User: The target is transcription factor Pcc1 from Syntrophoarchaeum: MKLKIKLTLAERFGRAVSSLEPDNTPNIITSSSEGGITVKFTFDRIASAIASLDDYLSNLRIATEIEELGEE

The starting antibody Fv, numbered sequentially along each chain, is: VH: EVQLVESGGGLVQPGGSLRLSCAASGFTLRYSDLHWVRQAPGQGLEWVAYISTLLEIISYADSVKGRFTISADTSKNTAYLQMNSLRAEDTAVYYCARQQFLKEGGQYVSFVGYWGQGTLVTVSS VL: DIQMTQSPSSLSASVGDRVTITCRASQSYVKKLAWYQQKPGKAPKLLIYSATTLQSGVPSRFSGSRSGTDFTLTISSLQPEDFATYYCQQFSFLSASLTFGQGTKVEIK

The predicted pose of the binder on its target:
Amino acid sequence: MKLKIKLTLAERFGRAVSSLEPDNTPNIITSSSEGGITVKFTFDRIASAIASLDDYLSNLRIATEIEELGEE
Amino acid sequence: EVQLVESGGGLVQPGGSLRLSCAASGFTLRYSDLHWVRQAPGQGLEWVAYISTLLEIISYADSVKGRFTISADTSKNTAYLQMNSLRAEDTAVYYCARQQFLKEGGQYVSFVGYWGQGTLVTVSS
Amino acid sequence: DIQMTQSPSSLSASVGDRVTITCRASQSYVKKLAWYQQKPGKAPKLLIYSATTLQSGVPSRFSGSRSGTDFTLTISSLQPEDFATYYCQQFSFLSASLTFGQGTKVEIK
Repeated sequence: MKLKIKLTLAERFGRAVSSLEPDNTPNIITSSSEGGITVKFTFDRIASAIASLDDYLSNLRIATEIEELGEE
Repeated sequence: EVQLVESGGGLVQPGGSLRLSCAASGFTLRYSDLHWVRQAPGQGLEWVAYISTLLEIISYADSVKGRFTISADTSKNTAYLQMNSLRAEDTAVYYCARQQFLKEGGQYVSFVGYWGQGTLVTVSS
Repeated sequence: DIQMTQSPSSLSASVGDRVTITCRASQSYVKKLAWYQQKPGKAPKLLIYSATTLQSGVPSRFSGSRSGTDFTLTISSLQPEDFATYYCQQFSFLSASLTFGQGTKVEIK
């Protein structure tokens, strides 16, 4: 059974998401559209989903801080 | 240089309210994440609440949901815990603590690196 | 929900002894664990983060290790100032919350 998870992020996270793209595994797909950013995850197991989401959010938090400090 | 200073603790009757403050220095709350953690007399550490001003995320322990509110005023570099409908089991030392996120050796890490001295809340008749 | 089970709940040891404290995570995805020391009347102090990394200013007699879901804090040669309670802790961004072990009280004979 494949689990699919979609994160919808505000446009202000664009630089942070872009900075993480080189490190994304093939099961993590980013796309942008007018007004937002979508990150799609595909997993075989719920435990893998929880671990990967937690790691991605942690990395996004750090990337967002780096991008915002760089603008100041 | 990083400091967290809690204030606002005291004695309060059951059903009462208190507001705790956590004044931060040496870093800016705009880019920071904070927890409130409490410790009842003779007991272990219990997480209470979390705020990320950068990501606009707030969360609470089940034991305090609906009664406590965490907030931050970045212009004053101060976080708050508004505690309503207090109960005897809320009696504890309340700490604010800084959750940190950084990159070390190509790896992203996180930890709680700084704690305030704590402020005592006693809920008693 | 993530649970952190610490053992033992207390121990007594002599100065110079090697002391080992174990923390078991209920979930296999827990990998970023921290250890804290707390002395009576004081705030907790960070010793180790990311399971194995020693915080600046912490004596080298403290070390951390991980094997699967078991995390270990070791004090290689116990000193009188090491009388304290020790806690493990993890942070989950998905739940946006901290989880602590119940603590291990180390008493010096």

All structures and changes in binding here are computational predictions rather than measurements. What does heavy R30H do?

Advisor: It ranks about level with the start. In CDR-H1, heavy R30 forms salt bridges with target E68 and E72, whereas histidine makes only a hydrogen bond to E68. Those charge pairs seem to add little. The start remains the working design.

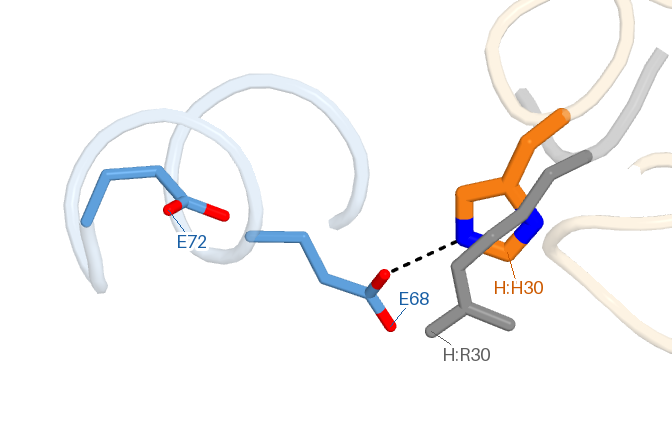
Heavy R30H beside target E68 and E72, with the old side chain gray, the new one orange and target residues blue. In every panel, a dashed line is a polar contact in that particular model; the description keeps to bonds found in a majority of the models.

User: What about heavy L54I?

Advisor: The prediction is essentially unchanged, so leucine stays. Either isomer in CDR-H2 lies against target R61, T64, E65 and E68 and makes a backbone hydrogen bond to R12. Heavy R30 loses its salt bridge to target E68, again without evident cost.

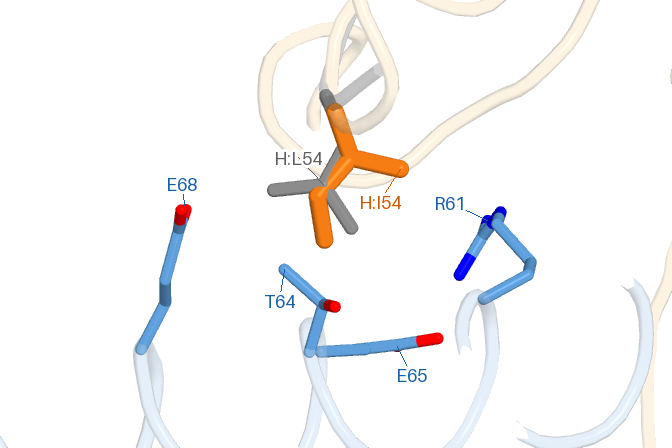
Heavy L54I with target R61, T64, E65 and E68.

User: And heavy Y31E + heavy L55M + light F93D + light L94R?

Advisor: This design ranks far worse. The original residues cover target groups that include F13, I50, L57 and L69. The variant cannot be placed reliably, so its contacts are unknown, though putting three charges at packing positions may be costly.

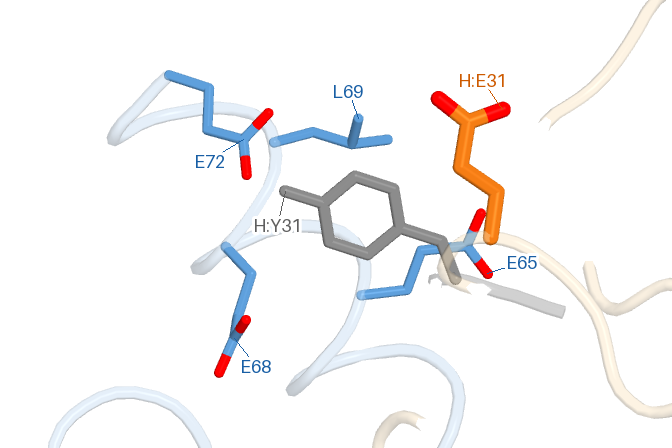
Heavy Y31E overlaid on the earlier pose, with target E65, E68, L69 and E72.

User: How does heavy Y31F fare?

Advisor: It roughly ties with the working design, which stays as it is. Phenylalanine keeps the backbone hydrogen bond to target R61 and the packing against E65, E68, L69 and E72. Only the hydrogen bond to E72 goes, suggesting that the tyrosine hydroxyl is dispensable.

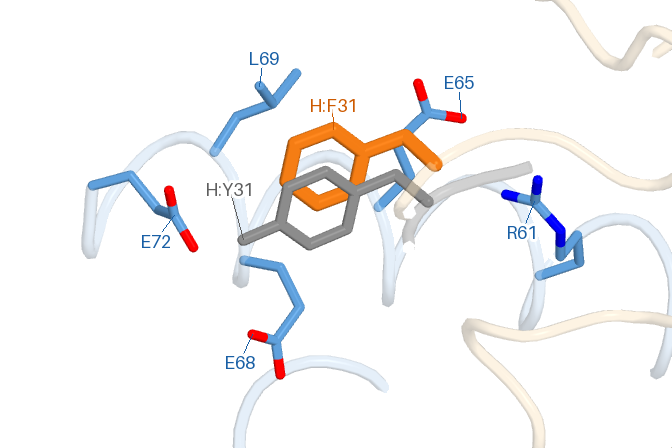
Heavy Y31F with target R61, E65, E68, L69 and E72.

User: What happens with light F93L?

Advisor: It comes out ahead in the prediction and becomes the working design. This CDR-L3 leucine retains the backbone hydrogen bond to target D54 and contact with L57, while giving up the ring's contacts with S58 and R61. Neighboring light L94 gains packing against target D54 and L57, so the smaller side chain may let the loop settle more snugly against the helix.

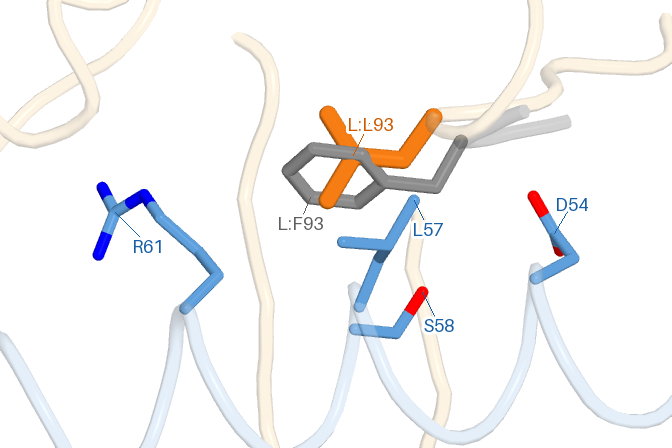
Light F93L with target D54, L57, S58 and R61.

User: What of heavy L54V + heavy F101H + light Y29R + light S92N?

Advisor: It is a much poorer predicted binder. In the working design, heavy L54 and F101 both touch target R61, light Y29 meets target I50, and light S92 hydrogen-bonds to target D54. No dependable pose emerges after the replacements. Lost hydrophobic surface is a plausible cause, but none can be blamed individually.

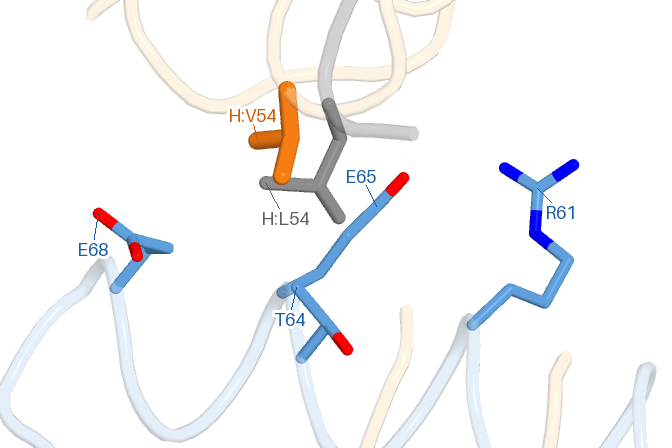
Heavy L54V with target R61, T64, E65 and E68.

User: And heavy Y31R + heavy L54I + heavy L102G + heavy K103R?

Advisor: This ranks better, and all four replacements join light F93L in the working design. In CDR-H3, heavy K103 only grazes target N59 and I62, while arginine hydrogen-bonds to the first and rests on the second. Heavy R31 keeps the backbone bond to target R61 and contact with L69, but loses E65 and E68. Heavy I54 preserves leucine's contacts, heavy 102 stays marginal, and heavy R30 loses its bridge to target E68. The broad guanidinium group at heavy 103 could explain the gain, although no design isolates it.

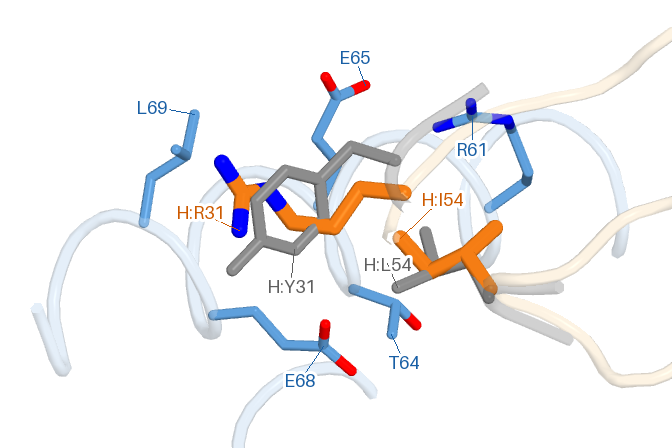
Heavy L54I and heavy Y31R with target R61, T64, E65, E68 and L69.

User: How about heavy R31K + heavy G102L + heavy R103Y + light L93I?

Advisor: It falls far behind in the prediction. Heavy Y103 loses the hydrogen bond to target N59 and scarcely reaches I62, and heavy Y108 lets go of target D55. Heavy L102 remains peripheral. Heavy K31 adds a salt bridge to target E72 and light I93 adds packing against target D54 and S58, but these apparently cannot offset the losses around CDR-H3.

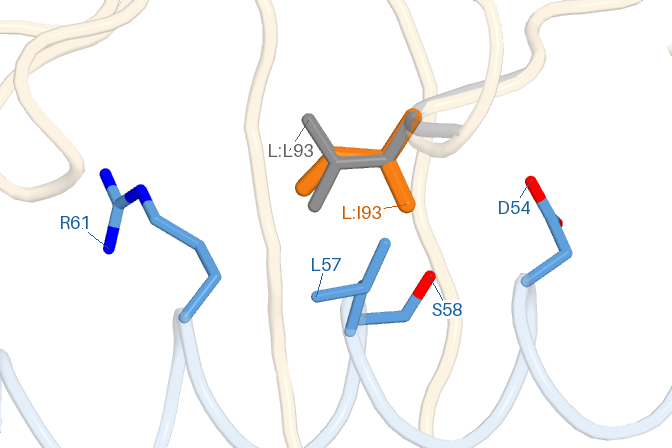
Light L93I with target D54, L57, S58 and R61.

User: What does light L93P do?

Advisor: It ranks far worse. In the working design, light L93 touches target L57 and R61 and makes a backbone hydrogen bond to D54. Proline lacks an amide hydrogen and constrains the backbone, which could disrupt this arrangement, though there is no trustworthy pose to confirm it.

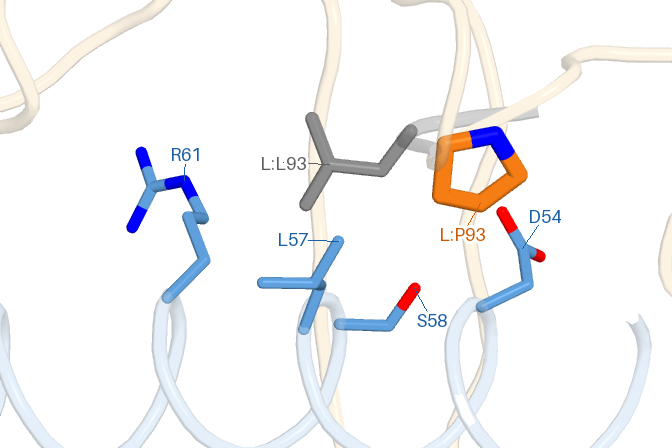
Light L93P overlaid on the earlier pose, with target D54, L57, S58 and R61.

User: And heavy D33E + heavy L55W + light S92D + light L94I?

Advisor: Predicted binding is much poorer. The replacements alter heavy D33's salt bridge partner role with target R61, heavy L55's seat on target F13, and two light residues bonded to target D54. The new geometry is uncertain, but tryptophan may crowd its site, and light D92 may repel target D54.

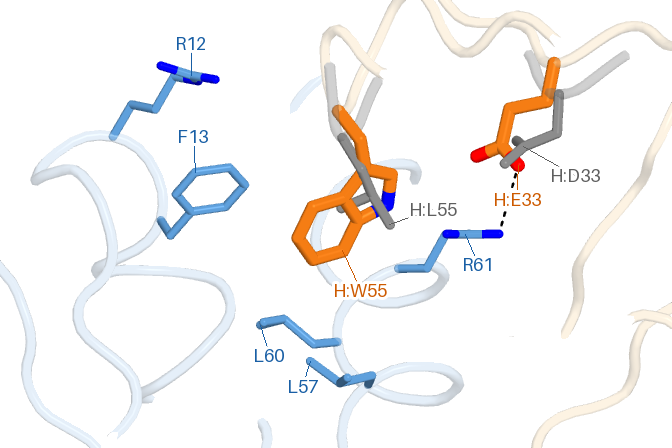
Heavy L55W and heavy D33E with target R12, F13, L57, L60 and R61.

User: What about heavy R31G + heavy L34I + heavy I54L + light L94F?

Advisor: This one comes out behind in the prediction. Heavy G31 has no side chain to reach target L69, heavy L54 misses target E68, and light F94 misses target L57. Heavy 34 makes no lasting contact either way. Heavy E56 also loses its bridge to target R12, and heavy Y108 its contact with target I62, so several small losses probably accumulate.

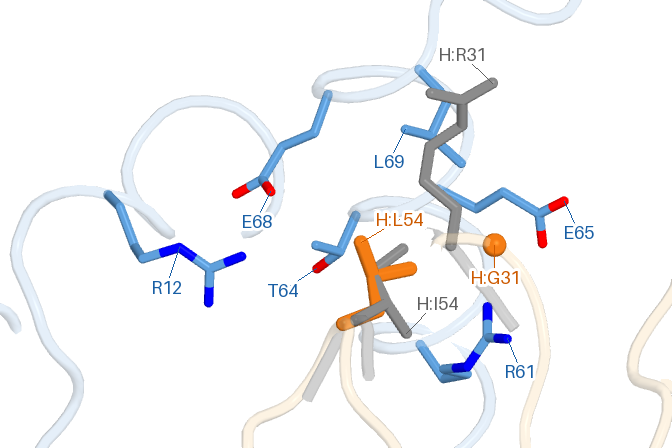
Heavy I54L and heavy R31G with target R12, R61, T64, E65, E68 and L69.

User: How does heavy I54V + heavy E56V + heavy F101L + heavy Y108F compare?

Advisor: It is a poorer predicted binder. The smaller heavy V54 and L101 no longer reach target E68 and I62, respectively. Uncharged heavy V56 cannot form a salt bridge with target R12, and heavy F108, lacking the hydroxyl, loses the hydrogen bond to target D55 and packing against D55 and N59. Heavy L55 picks up target L60, but heavy R31 loses its backbone bond to target R61.

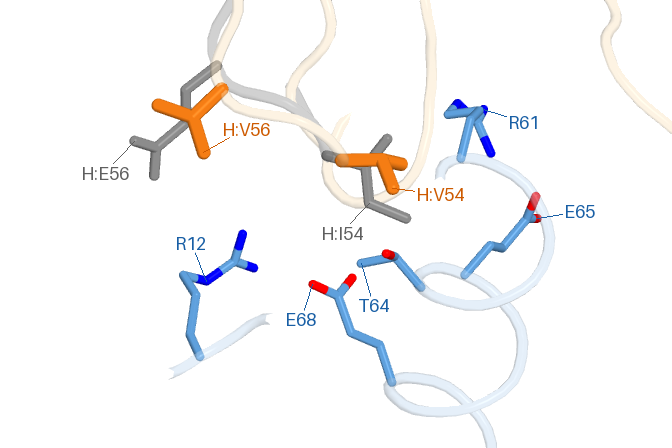
Heavy I54V and heavy E56V with target R12, R61, T64, E65 and E68.

User: And heavy R31N + heavy L55I + light Y29H + light L94Y?

Advisor: It ranks much worse. Light L94 normally nestles among target I50, L53, D54 and L57, where tyrosine may be too large. The other three positions cover target L69, F13, R61, I50 and A51. Without a credible model of the new complex, the cause stays open.

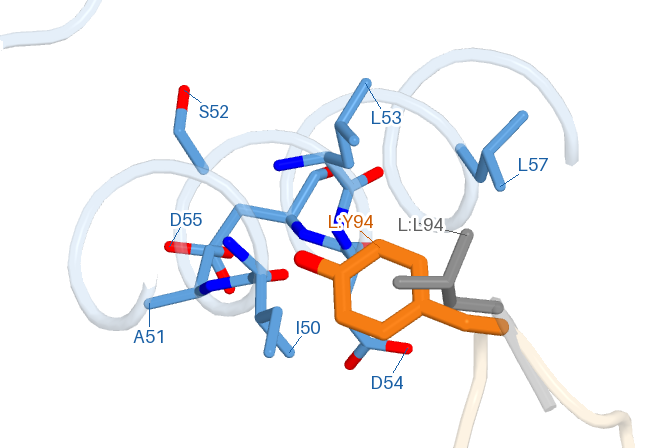
Light L94Y overlaid on the earlier pose, with target I50, L53, D54 and L57 among the residues drawn.

User: What comes of heavy E56Q + heavy F101Y + heavy R103F + light S92K?

Advisor: The prediction puts it far behind, in a different pose. Heavy Q56 leaves target R12, and light K92 only brushes target D54. Heavy Y101 trades target R61 for I66, while heavy F103 moves from target N59 and I62 to S19, A63, I66 and E67. Removing three polar anchors together may let the antibody shift.

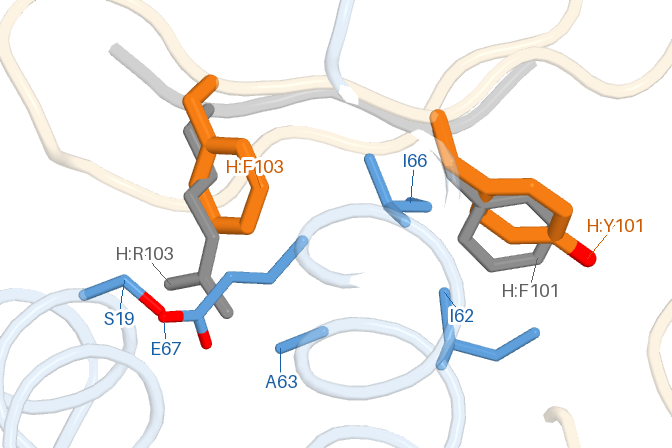
Heavy R103F and heavy F101Y with target S19, I62, A63, I66 and E67, the old binder overlaid on the new pose.

User: What about heavy L55E + heavy E56D + heavy G102M + light L94N?

Advisor: It is a far poorer predicted binder. Polar side chains replace leucines covering target F13, I50, L53 and L57, and the acid paired with target R12 is shortened; heavy G102 has little contact to lose. Weaker hydrophobic packing seems likely, but the placement is too uncertain to tell.

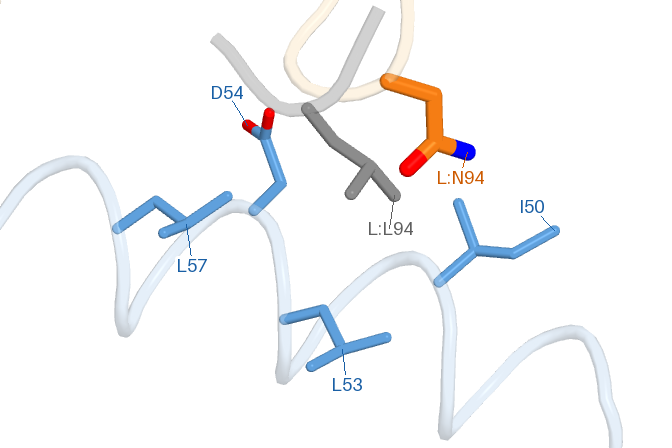
Light L94N overlaid on the earlier pose, with target I50, L53, D54 and L57.

User: And light L93Y?

Advisor: It ranks far worse. Tyrosine keeps leucine's contacts and adds target S58, yet heavy R103 loses target I62 and heavy Y108 loses target D55. Phenylalanine and isoleucine at light 93 also touch target S58 in poorer designs, so filling that space may disturb the neighboring loops.

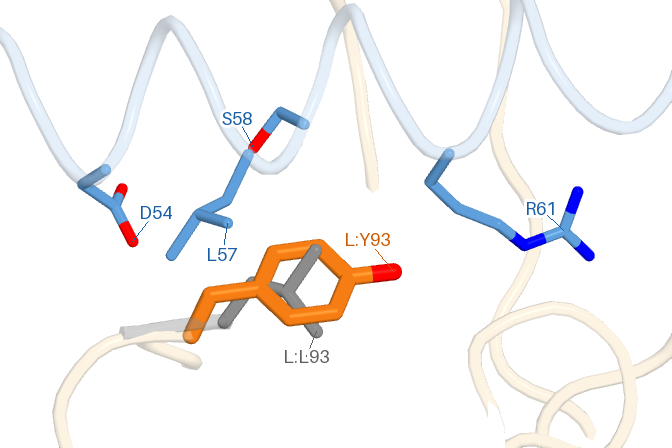
Light L93Y with target D54, L57, S58 and R61.

User: Which design is best overall, and what does this target want?

Advisor: Heavy Y31R + heavy L54I + heavy L102G + heavy K103R + light F93L ranks far better than the start, with moderate confidence in its predicted interface: VH: EVQLVESGGGLVQPGGSLRLSCAASGFTLRRSDLHWVRQAPGQGLEWVAYISTILEIISYADSVKGRFTISADTSKNTAYLQMNSLRAEDTAVYYCARQQFGREGGQYVSFVGYWGQGTLVTVSS VL: DIQMTQSPSSLSASVGDRVTITCRASQSYVKKLAWYQQKPGKAPKLLIYSATTLQSGVPSRFSGSRSGTDFTLTISSLQPEDFATYYCQQFSLLSASLTFGQGTKVEIK

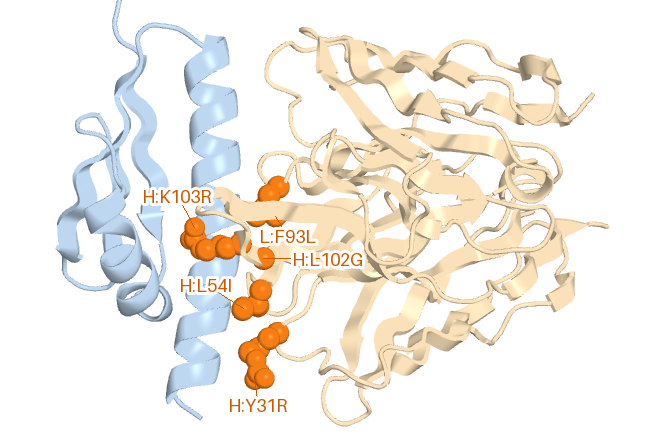
The final complex, with the target pale blue, the binder pale orange and side chains differing from the start as orange spheres.

The predictions favor leucines at light 93 and 94 around target L57, with backbone hydrogen bonds to target D54; the evidence is clearest for light 93. They also favor medium aliphatic residues at heavy 54 and 55, near target R61 and F13, and retaining the aromatic heavy F101 and light Y29.

The preferred polar pairs, inferred from combined replacements, are heavy D33 with target R61, heavy E56 with target R12, heavy R103 with target N59, heavy Y108 with target D55, and light S92 with target D54. Side-chain bonds from heavy 30 and 31 to target E68 and E72 appear optional. The predictions disfavor proline or aromatics at light 93, and combinations that strip polar anchors or put charged, polar or bulky residues at heavy 55 and light 94.